The target is phosphoribosyl-AMP cyclohydrolase, an enzyme of histidine biosynthesis: MSGLDPAIAARLKRNADGLVAAIAQQRGTGEVLMMAWMDDEALHRTLTTRRATYFSRSRQQYWVKGETSGHTQQVHDVRLDCDGDTILLVVDQQGAACHTGDRTCFDADALLPADS

The starting binder is a nanobody of 124 residues: EVQLVESGGGLVQPGGSLRLSCAASGFEISYHQMSWVRQAPGKGLEWIGRIGARGNLKYNPSLESLVTISRDNSKNTLYLQMNSLRAEDTATYYCARDAPGDEPDYYDDGLAVWGQGTTVTVSS

Here is the predicted structure of the unmutated complex.
């Protein structure tokens, strides 16, 4: 059983795996850094520690962003979207958010070139 | 300090059952994927199965009918129940923790923390 506040838990619309999407956004600039997944326990840990904590479906484990690399996400604000199925984390991102070394996970692969 | 200590091994007769324990310290097993692995004398490592942080189980298909992995989060302990034991199940049994990594979906660091093992001998 997760320690997540029952009032918050009641508002979540989880997918079939018990997960909600989580988007990390840089505080101040608004840049979208990455997306990952949370269950109730990951959200609980994020809210109580203010360190962005996600759940890996492929590895079936929790992980604290940047715990080893130092590319941490200090959480300043947590919001739930209007449908309850997506969480927004407003964070201070140290260094690169993406494993590729890019600032964001969206930097490398444009499917539609940006307008000039 | 992170440690894993297996226990419960010993001599058992064919057809018997045995439950192995893996006591963890220095971390919470409820946050990690944990595995059981064995090594028979003179053989390579054989994966038995895994339990995910949320309780999801995956077994080696060749062993699935013979073993059950469970855990008790309040005791920070992983278990391996083995039934209908045979001579070929003689091995040293290890528990292990997957490396979490900062980007676990992109890196496979393998099993980073191992116990010392507990020896099971199946003999009449």
């Amino acid at each position: 059983m997760s320690g997540l506040d029952p009032a918050i838990a009641a508002r979540l619309k989880r997918n079939a795996d018990g997960l909600v999407a989580a988007i990390a956004q840089q505080r101040g600039t608004g840049e979208v850094l990455m997306m990952a997944w949370m269950d109730d326990e990951a959200l609980h840990r994020t809210l109580t520690t203010r360190r962005a904590t996600y759940f890996s479906r492929s590895r079936q484990q929790y992980w604290v962003k940047g715990e080893t690399s130092g590319h941490t996400q200090q959480v300043h604000d947590v919001r739930l979207d209007c449908d309850g199925d997506t969480i927004l984390l407003v964070v201070d991102q140290q260094g690169a958010a993406c494993h590729t070394g890019d600032r964001t996970c969206f930097d490398a692969d444009a499917l539609l070139p940006a307008d000039s | 300090e992170v440690q894993l200590v297996e226990s419960g091994g010993g001599l058992v007769q064919p057809g018997g059952s045995l439950r192995l324990s893996c006591a963890a310290s220095g971390f919470e097993i409820s946050y990690h994927q944990m595995s059981w692995v064995r090594q028979a004398p003179g053989k390579g490592l054989e994966w038995i199965g895994r339990i995910g942080a949320r309780g999801n189980l995956k077994y080696n298909p060749s062993l699935e009918s013979l073993v059950t992995i469970s855990r008790d989060n309040s005791k920070n302990t992983l278990y391996l129940q083995m039934n209908s034991l045979r001579a070929e199940d003689t091995a040293t049994y290890y528990c292990a923790r997957d490396a979490p990594g900062d980007e676990p979906d992109y890196y496979d660091d393998g099993l980073a923390v191992w116990g010392q093992g507990t020896t099971v001998t199946v003999s009449s």

Numbering is sequential along each chain and follows no antibody scheme. All structures and binding effects described here are computed, and none has been measured.

The site centers on a target strand running from Q60 to V64, with R59 just before it and a loop carrying K65 to S69 just after. Binder Y31, in CDR1, and A53, in CDR2, pair their backbones with this strand, while binder R54 forms a salt bridge with target D39. From the acidic CDR3, D98 pairs with target R59, E103 pairs with target K65, and D102 hydrogen-bonds to the target loop. This design is the first lead.

The first candidate carries G101F, P104N and Y107D, and is predicted to hold the target more loosely than the current lead does. In the lead, binder P104 rests against target S56, R59 and W63, Y107 engages target R59 and H99, and G101 grazes target W63. The mutant cannot be placed reliably, so lost packing is only a possible explanation.

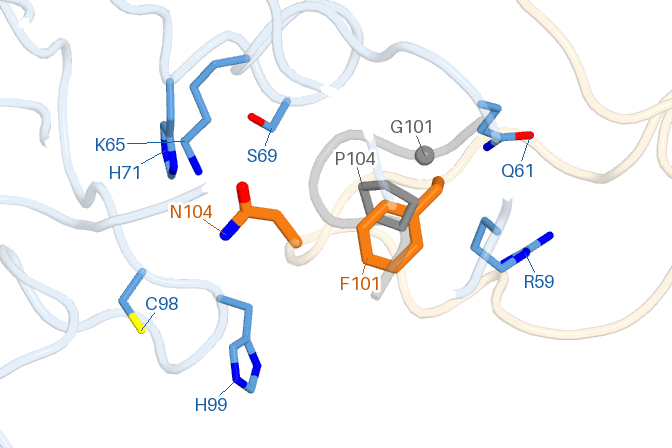
P104N and G101F, laid onto the earlier pose, with old side chains in gray, new ones in orange and target residues, including R59, K65 and H71, in blue. Only one of the repeated predictions is pictured each time, with dashes for its possible hydrogen bonds; a bond that most other predictions lack is treated as absent in the text.

The combination of G101F, D105G and D108Y is modelled as a probably worse binder. It removes the side chain through which binder D105 hydrogen-bonds to target S56 and S58, and puts large rings at two positions that had little contact. With no dependable pose, the cost cannot be assigned to any one mutation.

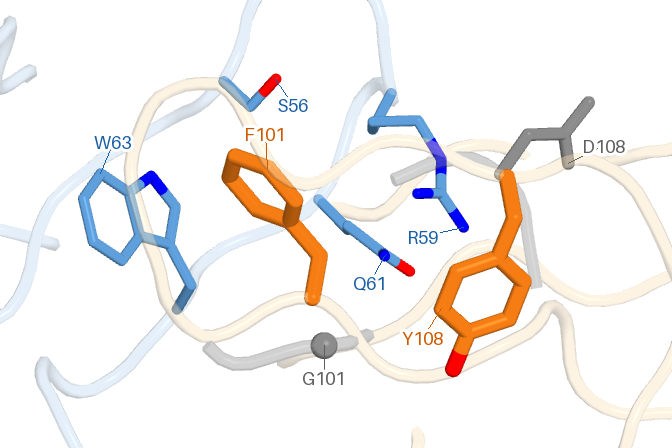
G101F and D108Y beside target S56, R59, Q61 and W63.

According to the structural model, Q33E, E103G and D105S together decrease binding. The candidate gives up the carboxylates that link binder E103 to target K65 and D105 to target S56 and S58, and adds a charge at position 33, close to the target strand. The new contacts are uncertain, and the starting design remains the lead.

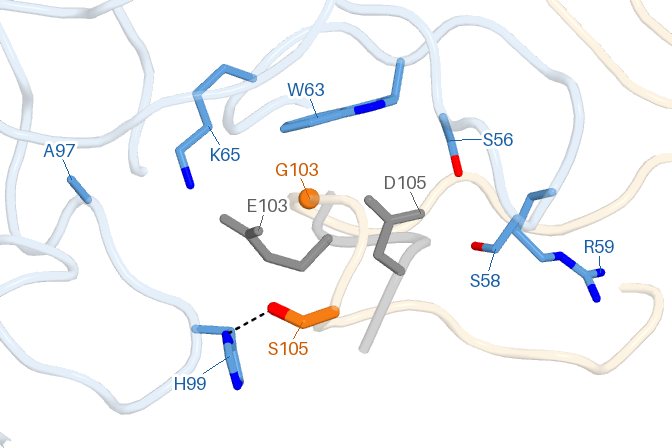
D105S and E103G, with target residues including S56, S58 and K65.

Once R54N, P100L, Y106V and Y107T are made, the predicted interaction is undermined. Asparagine cannot reproduce the salt bridge from binder R54 to target D39, and both tyrosines that lay against target H99 become smaller. Binder P100, whose backbone bonded to target Q61, loses its constraining ring. Any of these could matter, but no trustworthy pose emerges.

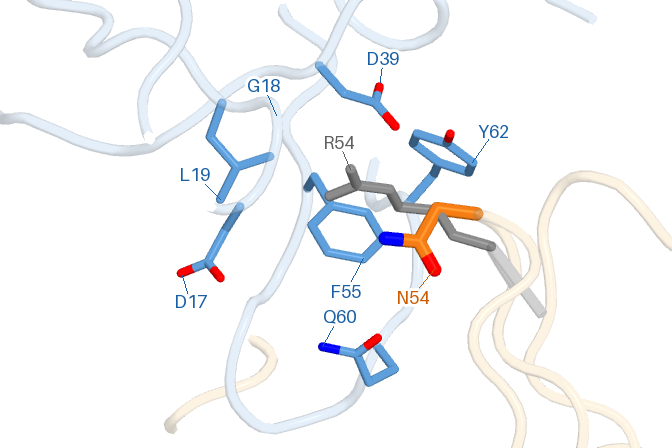
R54N among target residues including D17, D39 and F55.

With D98A, D105G and D108Y, the nanobody is predicted to be a better binder than the current lead. A98 loses the salt bridge to target R59, G105 loses the bonds to target S56 and S58, and Y108 gains a backbone hydrogen bond to target R59. Elsewhere, binder Q33 now bonds to target R59 and Q61, and A53 settles against that glutamine. Closer seating on the strand may outweigh the losses. All three mutations are carried forward.

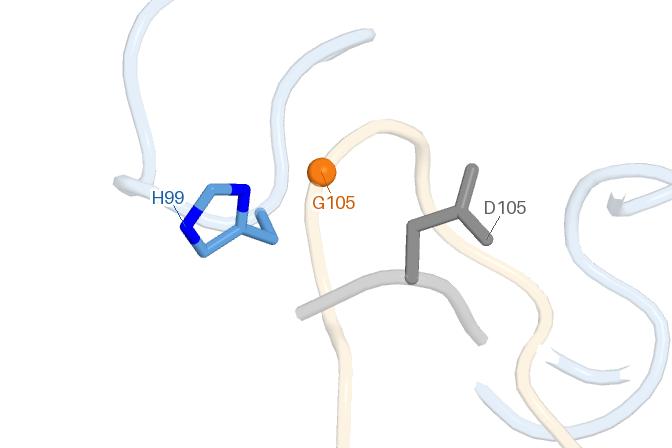
D105G near target H99, with the old binder laid onto the new pose.

For N56Q, the computed effect on binding is neutral. Binder N56 hydrogen-bonds to target Q60 in the current lead, and the longer glutamine keeps that bond while adding some packing. Either amide appears to serve, and the lead retains asparagine.

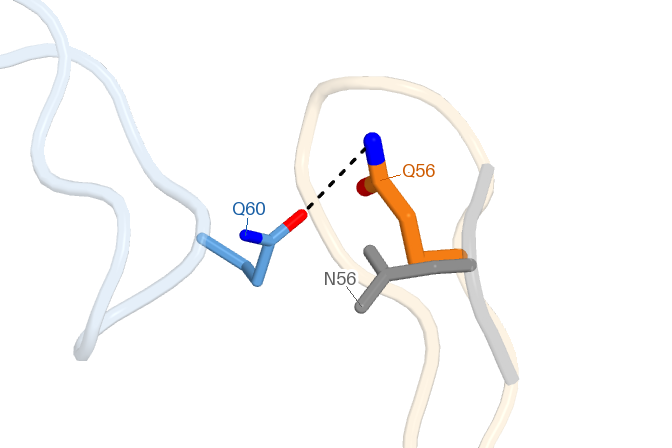
N56Q beside target Q60.

After A53I, P100E, D102Q and Y108E, the binder is expected to hold the target far more loosely. In the lead, the small A53 fits against target Q61 and Y62, and D102 bonds to the target backbone from E67 to S69. Isoleucine may crowd the strand, and glutamine lacks the charge that suits a row of backbone amides. The new glutamates replace residues near target R59. These remain suspicions, since the candidate has no reliable placement.

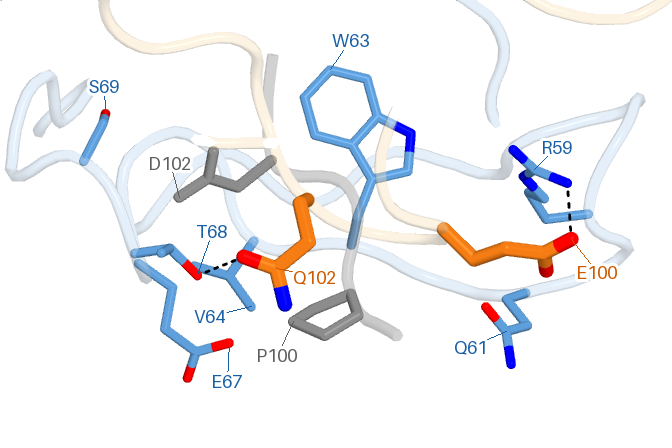
D102Q and P100E, with target residues including R59, E67, T68 and S69.

Y106S is modelled as a probably neutral change. Serine lies against target H99 as the binder's tyrosine did, which suggests that this contact has no need of an aromatic ring. The mutation is not kept.

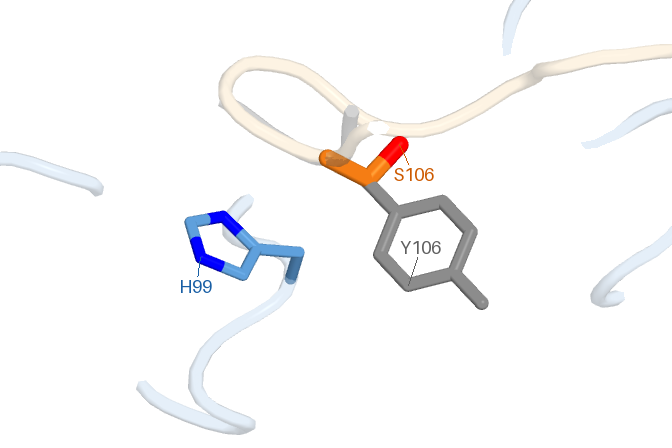
Y106S beside target H99.

In the structural model, R50Y, A53S, G101A and D102S greatly decrease binding. Binder R50 and G101 make only glancing contact in the lead, whereas A53 pairs with the target strand and D102 grips the following loop. No pose is dependable enough to show what replaces these contacts. This large loss and the previous one share mutations at 53 and 102, which implicates those positions without isolating either.

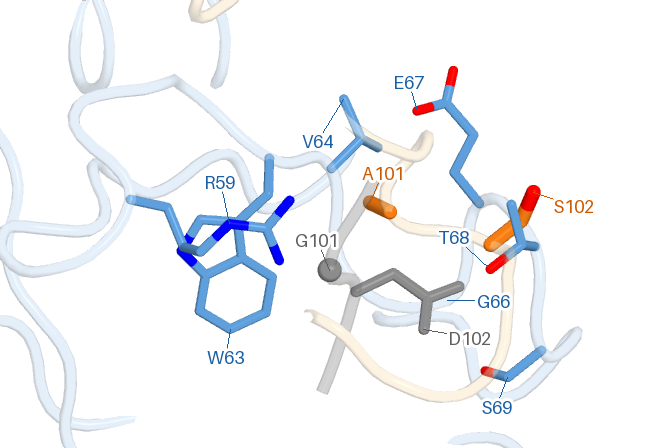
D102S and G101A, laid onto the earlier pose, near target W63 and G66 to S69.

With E103G, G105S and A112G in place, the predicted interaction is preserved. Binder position 103 trades its salt bridge with target K65 for backbone bonds to target S58 and R59, and S105 leans on that same arginine. Position 112 has no lasting contact in either form. The salt bridge seems replaceable, and the lead is unchanged.

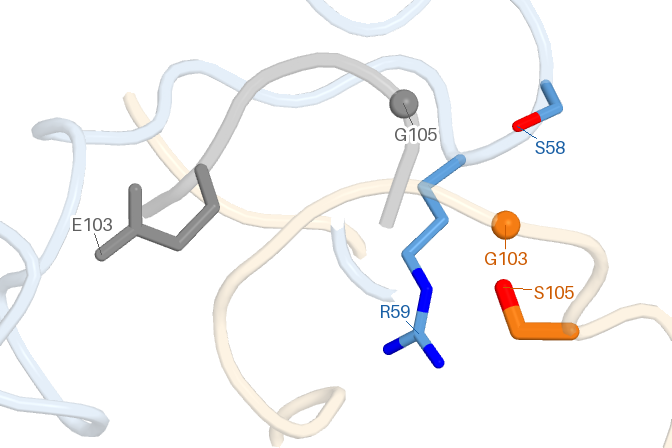
E103G and G105S near target S58 and R59, with the old binder laid onto the new pose.

The candidate bearing S30L, Y31D and E103S is likely a poorer binder, by prediction. D31 keeps the backbone bond to target Y62 and forms a salt bridge with target R45, but loses the ring that lay against E41, R45 and Y62 of the target. S103 gives up the pairing with target K65, and L30 finds no steady partner. The new charge pair apparently does not repay the combined losses.

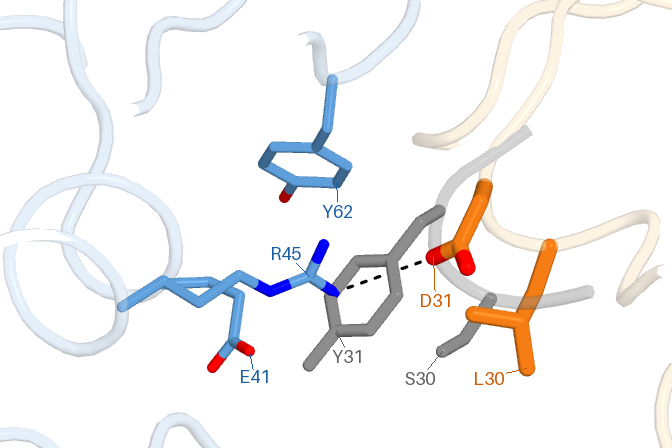
Y31D and S30L beside target E41, R45 and Y62.

Taken together, Y31Q, H32T, N56S and G105T have a neutral computed effect. Q31 loses the ring packing but still bonds to target R45 and the Y62 backbone. S56 keeps the bond to target Q60, T32 stays marginal, and T105 gains a bond to target H99. A ring at binder position 31 thus seems dispensable in this company, although compensation is possible. None of these mutations is adopted.

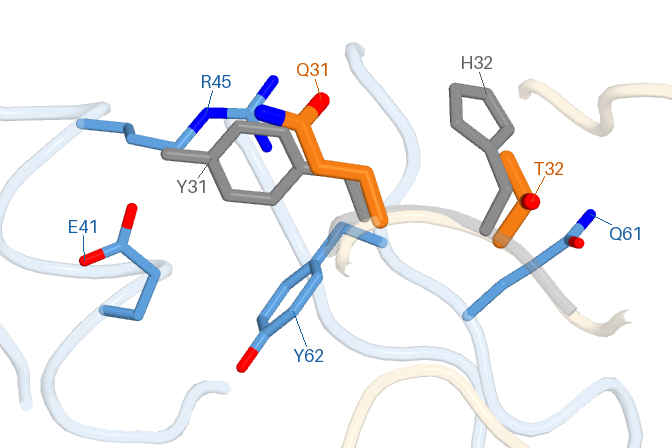
Y31Q and H32T with target E41, R45, Q61 and Y62.

After H32F, the binder is predicted to hold the target more tightly than the current lead does. Local contacts do not explain the gain, since both residues merely brush the target around Q61. Farther away, binder E28 gains a salt bridge with target R45, R54 packs against target D39, and P100 replaces D102 in packing against target T68. The effect may be indirect, through the shape of the loops. F32 joins the lead.

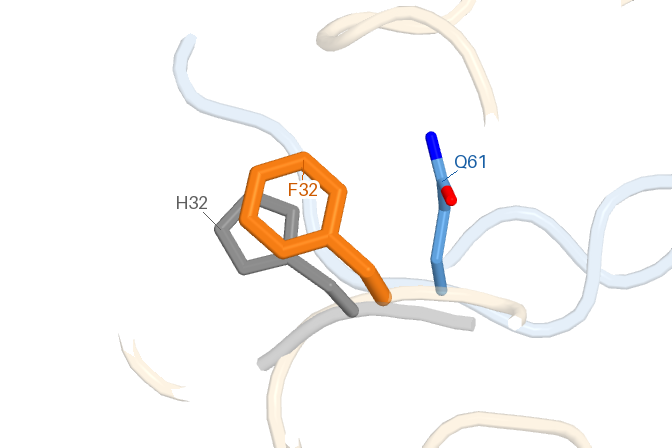
H32F beside target Q61.

The set S30R, G101F, E103G and P104N is modelled as a probably better binder. The pose shifts, and R30 forms a salt bridge with target E41, where serine had only skimmed target Y62. F101 lies against target R59 and W63, both of which offer flat surfaces suited to a ring. The G103 backbone bonds to target K65, and N104, replacing a proline that had lost steady contact, bonds to target K65, H71 and the A96 backbone. Binder D102 regains contacts with the target loop, while E28 loses its salt bridge.

All four mutations are carried forward. G101F and P104N appeared earlier in an unfavorable candidate, so their value may depend on the surrounding loop.

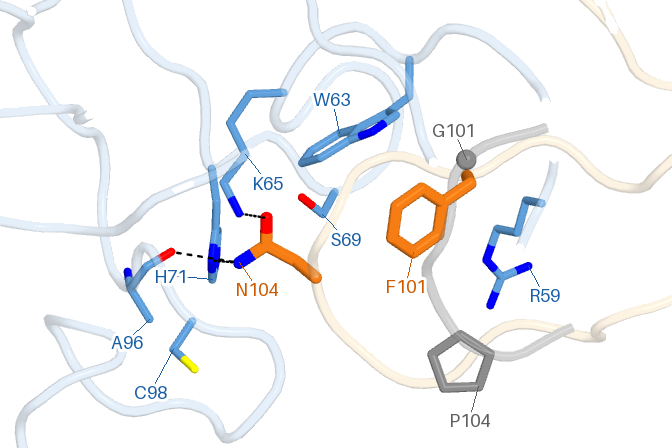
P104N and G101F near target R59, W63, K65, H71 and A96, with the old binder laid onto the new pose.

According to the model, G52D sharply decreases binding. Binder glycine scarcely meets target Q60, whereas aspartate presses against it without gaining a hydrogen bond or salt bridge. The adjacent binder A53 pairs with the backbone of that same glutamine, so an unpartnered charge in a confined space is a plausible cause. Glycine stays.

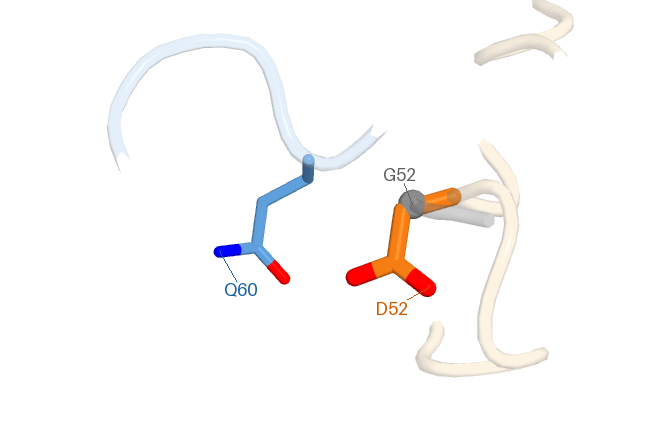
G52D beside target Q60.

Once F32S is made, the computed interaction remains as in the current lead. Both side chains sit at the fringe of target Q60 and Q61. Binder R54 gains packing with target Y62, and Q33 loses a backbone bond to target Q61. The lead keeps F32, but whatever phenylalanine contributed earlier, this pose does not seem to require it.

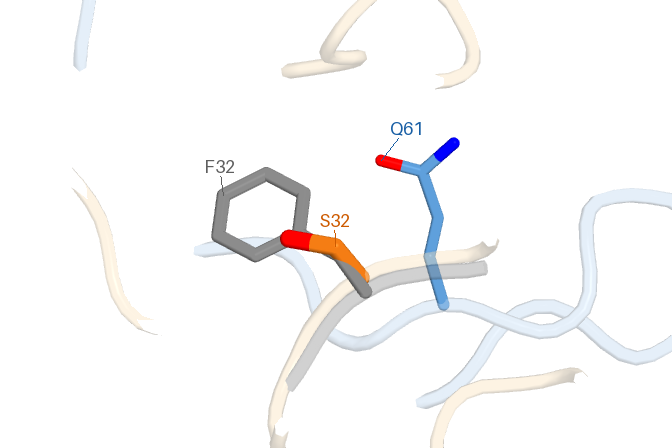
F32S beside target Q61.

With Y31G, Y107F and Y108R, the nanobody is expected to bind more poorly. G31 retains the backbone bond to target Y62 but has no side chain to meet target E41 and R45. F107 remains peripheral, and R108 gains a backbone bond to target R59. The emptied position 31 is the likeliest cause, though it is not isolated here.

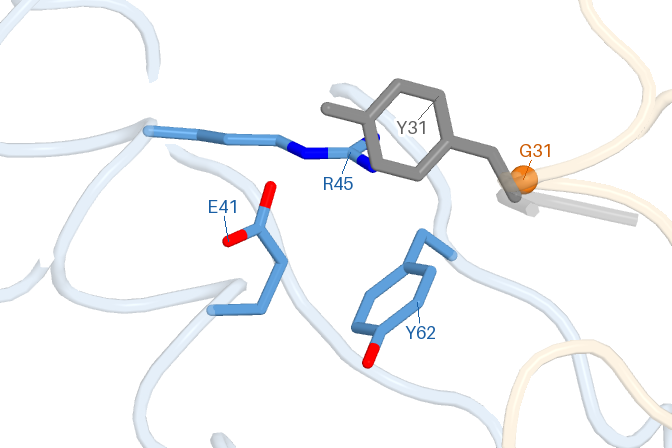
Y31G with target E41, R45 and Y62.

For Y31F alone, the prediction is neutral. Phenylalanine loses the hydrogen bond to target E41 but preserves the packing against target E41, R45 and Y62, along with the backbone pairing. The hydroxyl appears to add little, and the lead keeps its tyrosine.

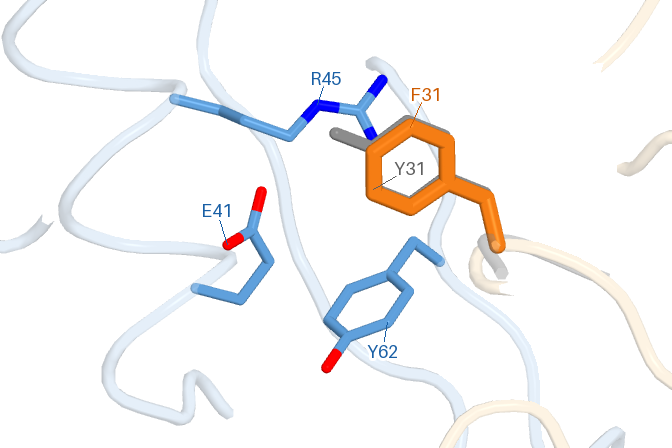
Y31F with target E41, R45 and Y62.

After F101Q, the binder is predicted to hold the target far more loosely. Glutamine still touches target W63 and adds a bond to target S56, but no longer packs against target R59. The neighboring binder D102 also loses its packing and backbone pairing with target G66, bonding to it through the side chain instead. This single mutation suggests that the ring both covers the target arginine and helps to position D102.

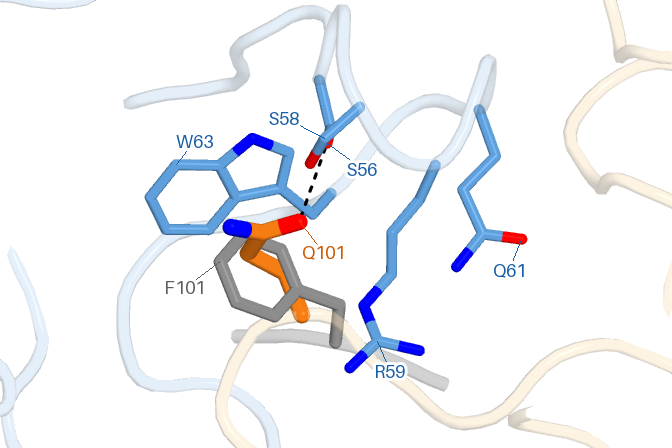
F101Q among target S56, S58, R59, Q61 and W63.

The best design overall carries S30R, H32F, D98A, G101F, E103G, P104N, D105G and D108Y. It is predicted to bind far better than the starting nanobody, with moderate confidence in the modelled interface.

Its sequence is: EVQLVESGGGLVQPGGSLRLSCAASGFEIRYFQMSWVRQAPGKGLEWIGRIGARGNLKYNPSLESLVTISRDNSKNTLYLQMNSLRAEDTATYYCARAAPFDGNGYYYDGLAVWGQGTTVTVSS

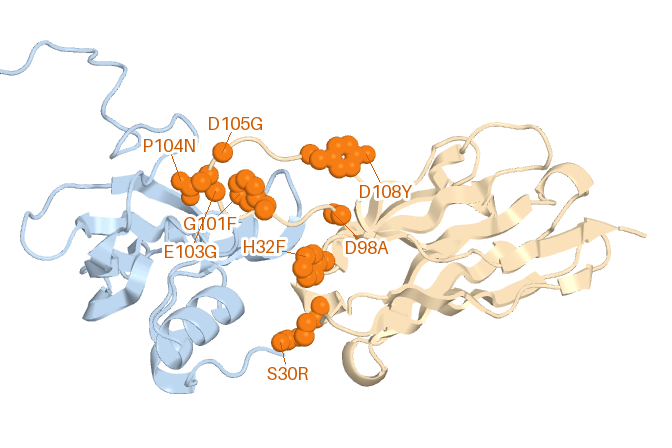
The whole final complex, with the target in pale blue, the binder in pale orange and side chains that differ from the start as orange spheres.

The predictions favor a binder that lies close along the target strand at Q60 to Y62, making backbone hydrogen bonds from positions 31, 33, 53 and 99. Small residues appear to suit this approach, with glycine at 52 and, less certainly, alanine at 53. Binder position 31 is served by tyrosine or phenylalanine against target E41, R45 and Y62, and tolerates glutamine in one combination. Around the strand, binder R30, R54 and D109 complement the charges of target E41, D39 and R59 respectively, although none of these pairs is tested alone.

In CDR3, the clearest predicted preference is for phenylalanine at 101, against target R59 and W63. The favored loop continues with aspartate at 102 for the target's G66 to S69 segment, glycine at 103, and asparagine at 104 for target K65 and H71, all supported as parts of combinations. Binder positions 32, 56 and 106 accept quite different side chains. The changes to avoid are aspartate at 52 and glutamine in place of the ring at 101, and, on the weaker evidence of grouped mutations, glycine or aspartate at 31 and the joint replacement of A53 and D102.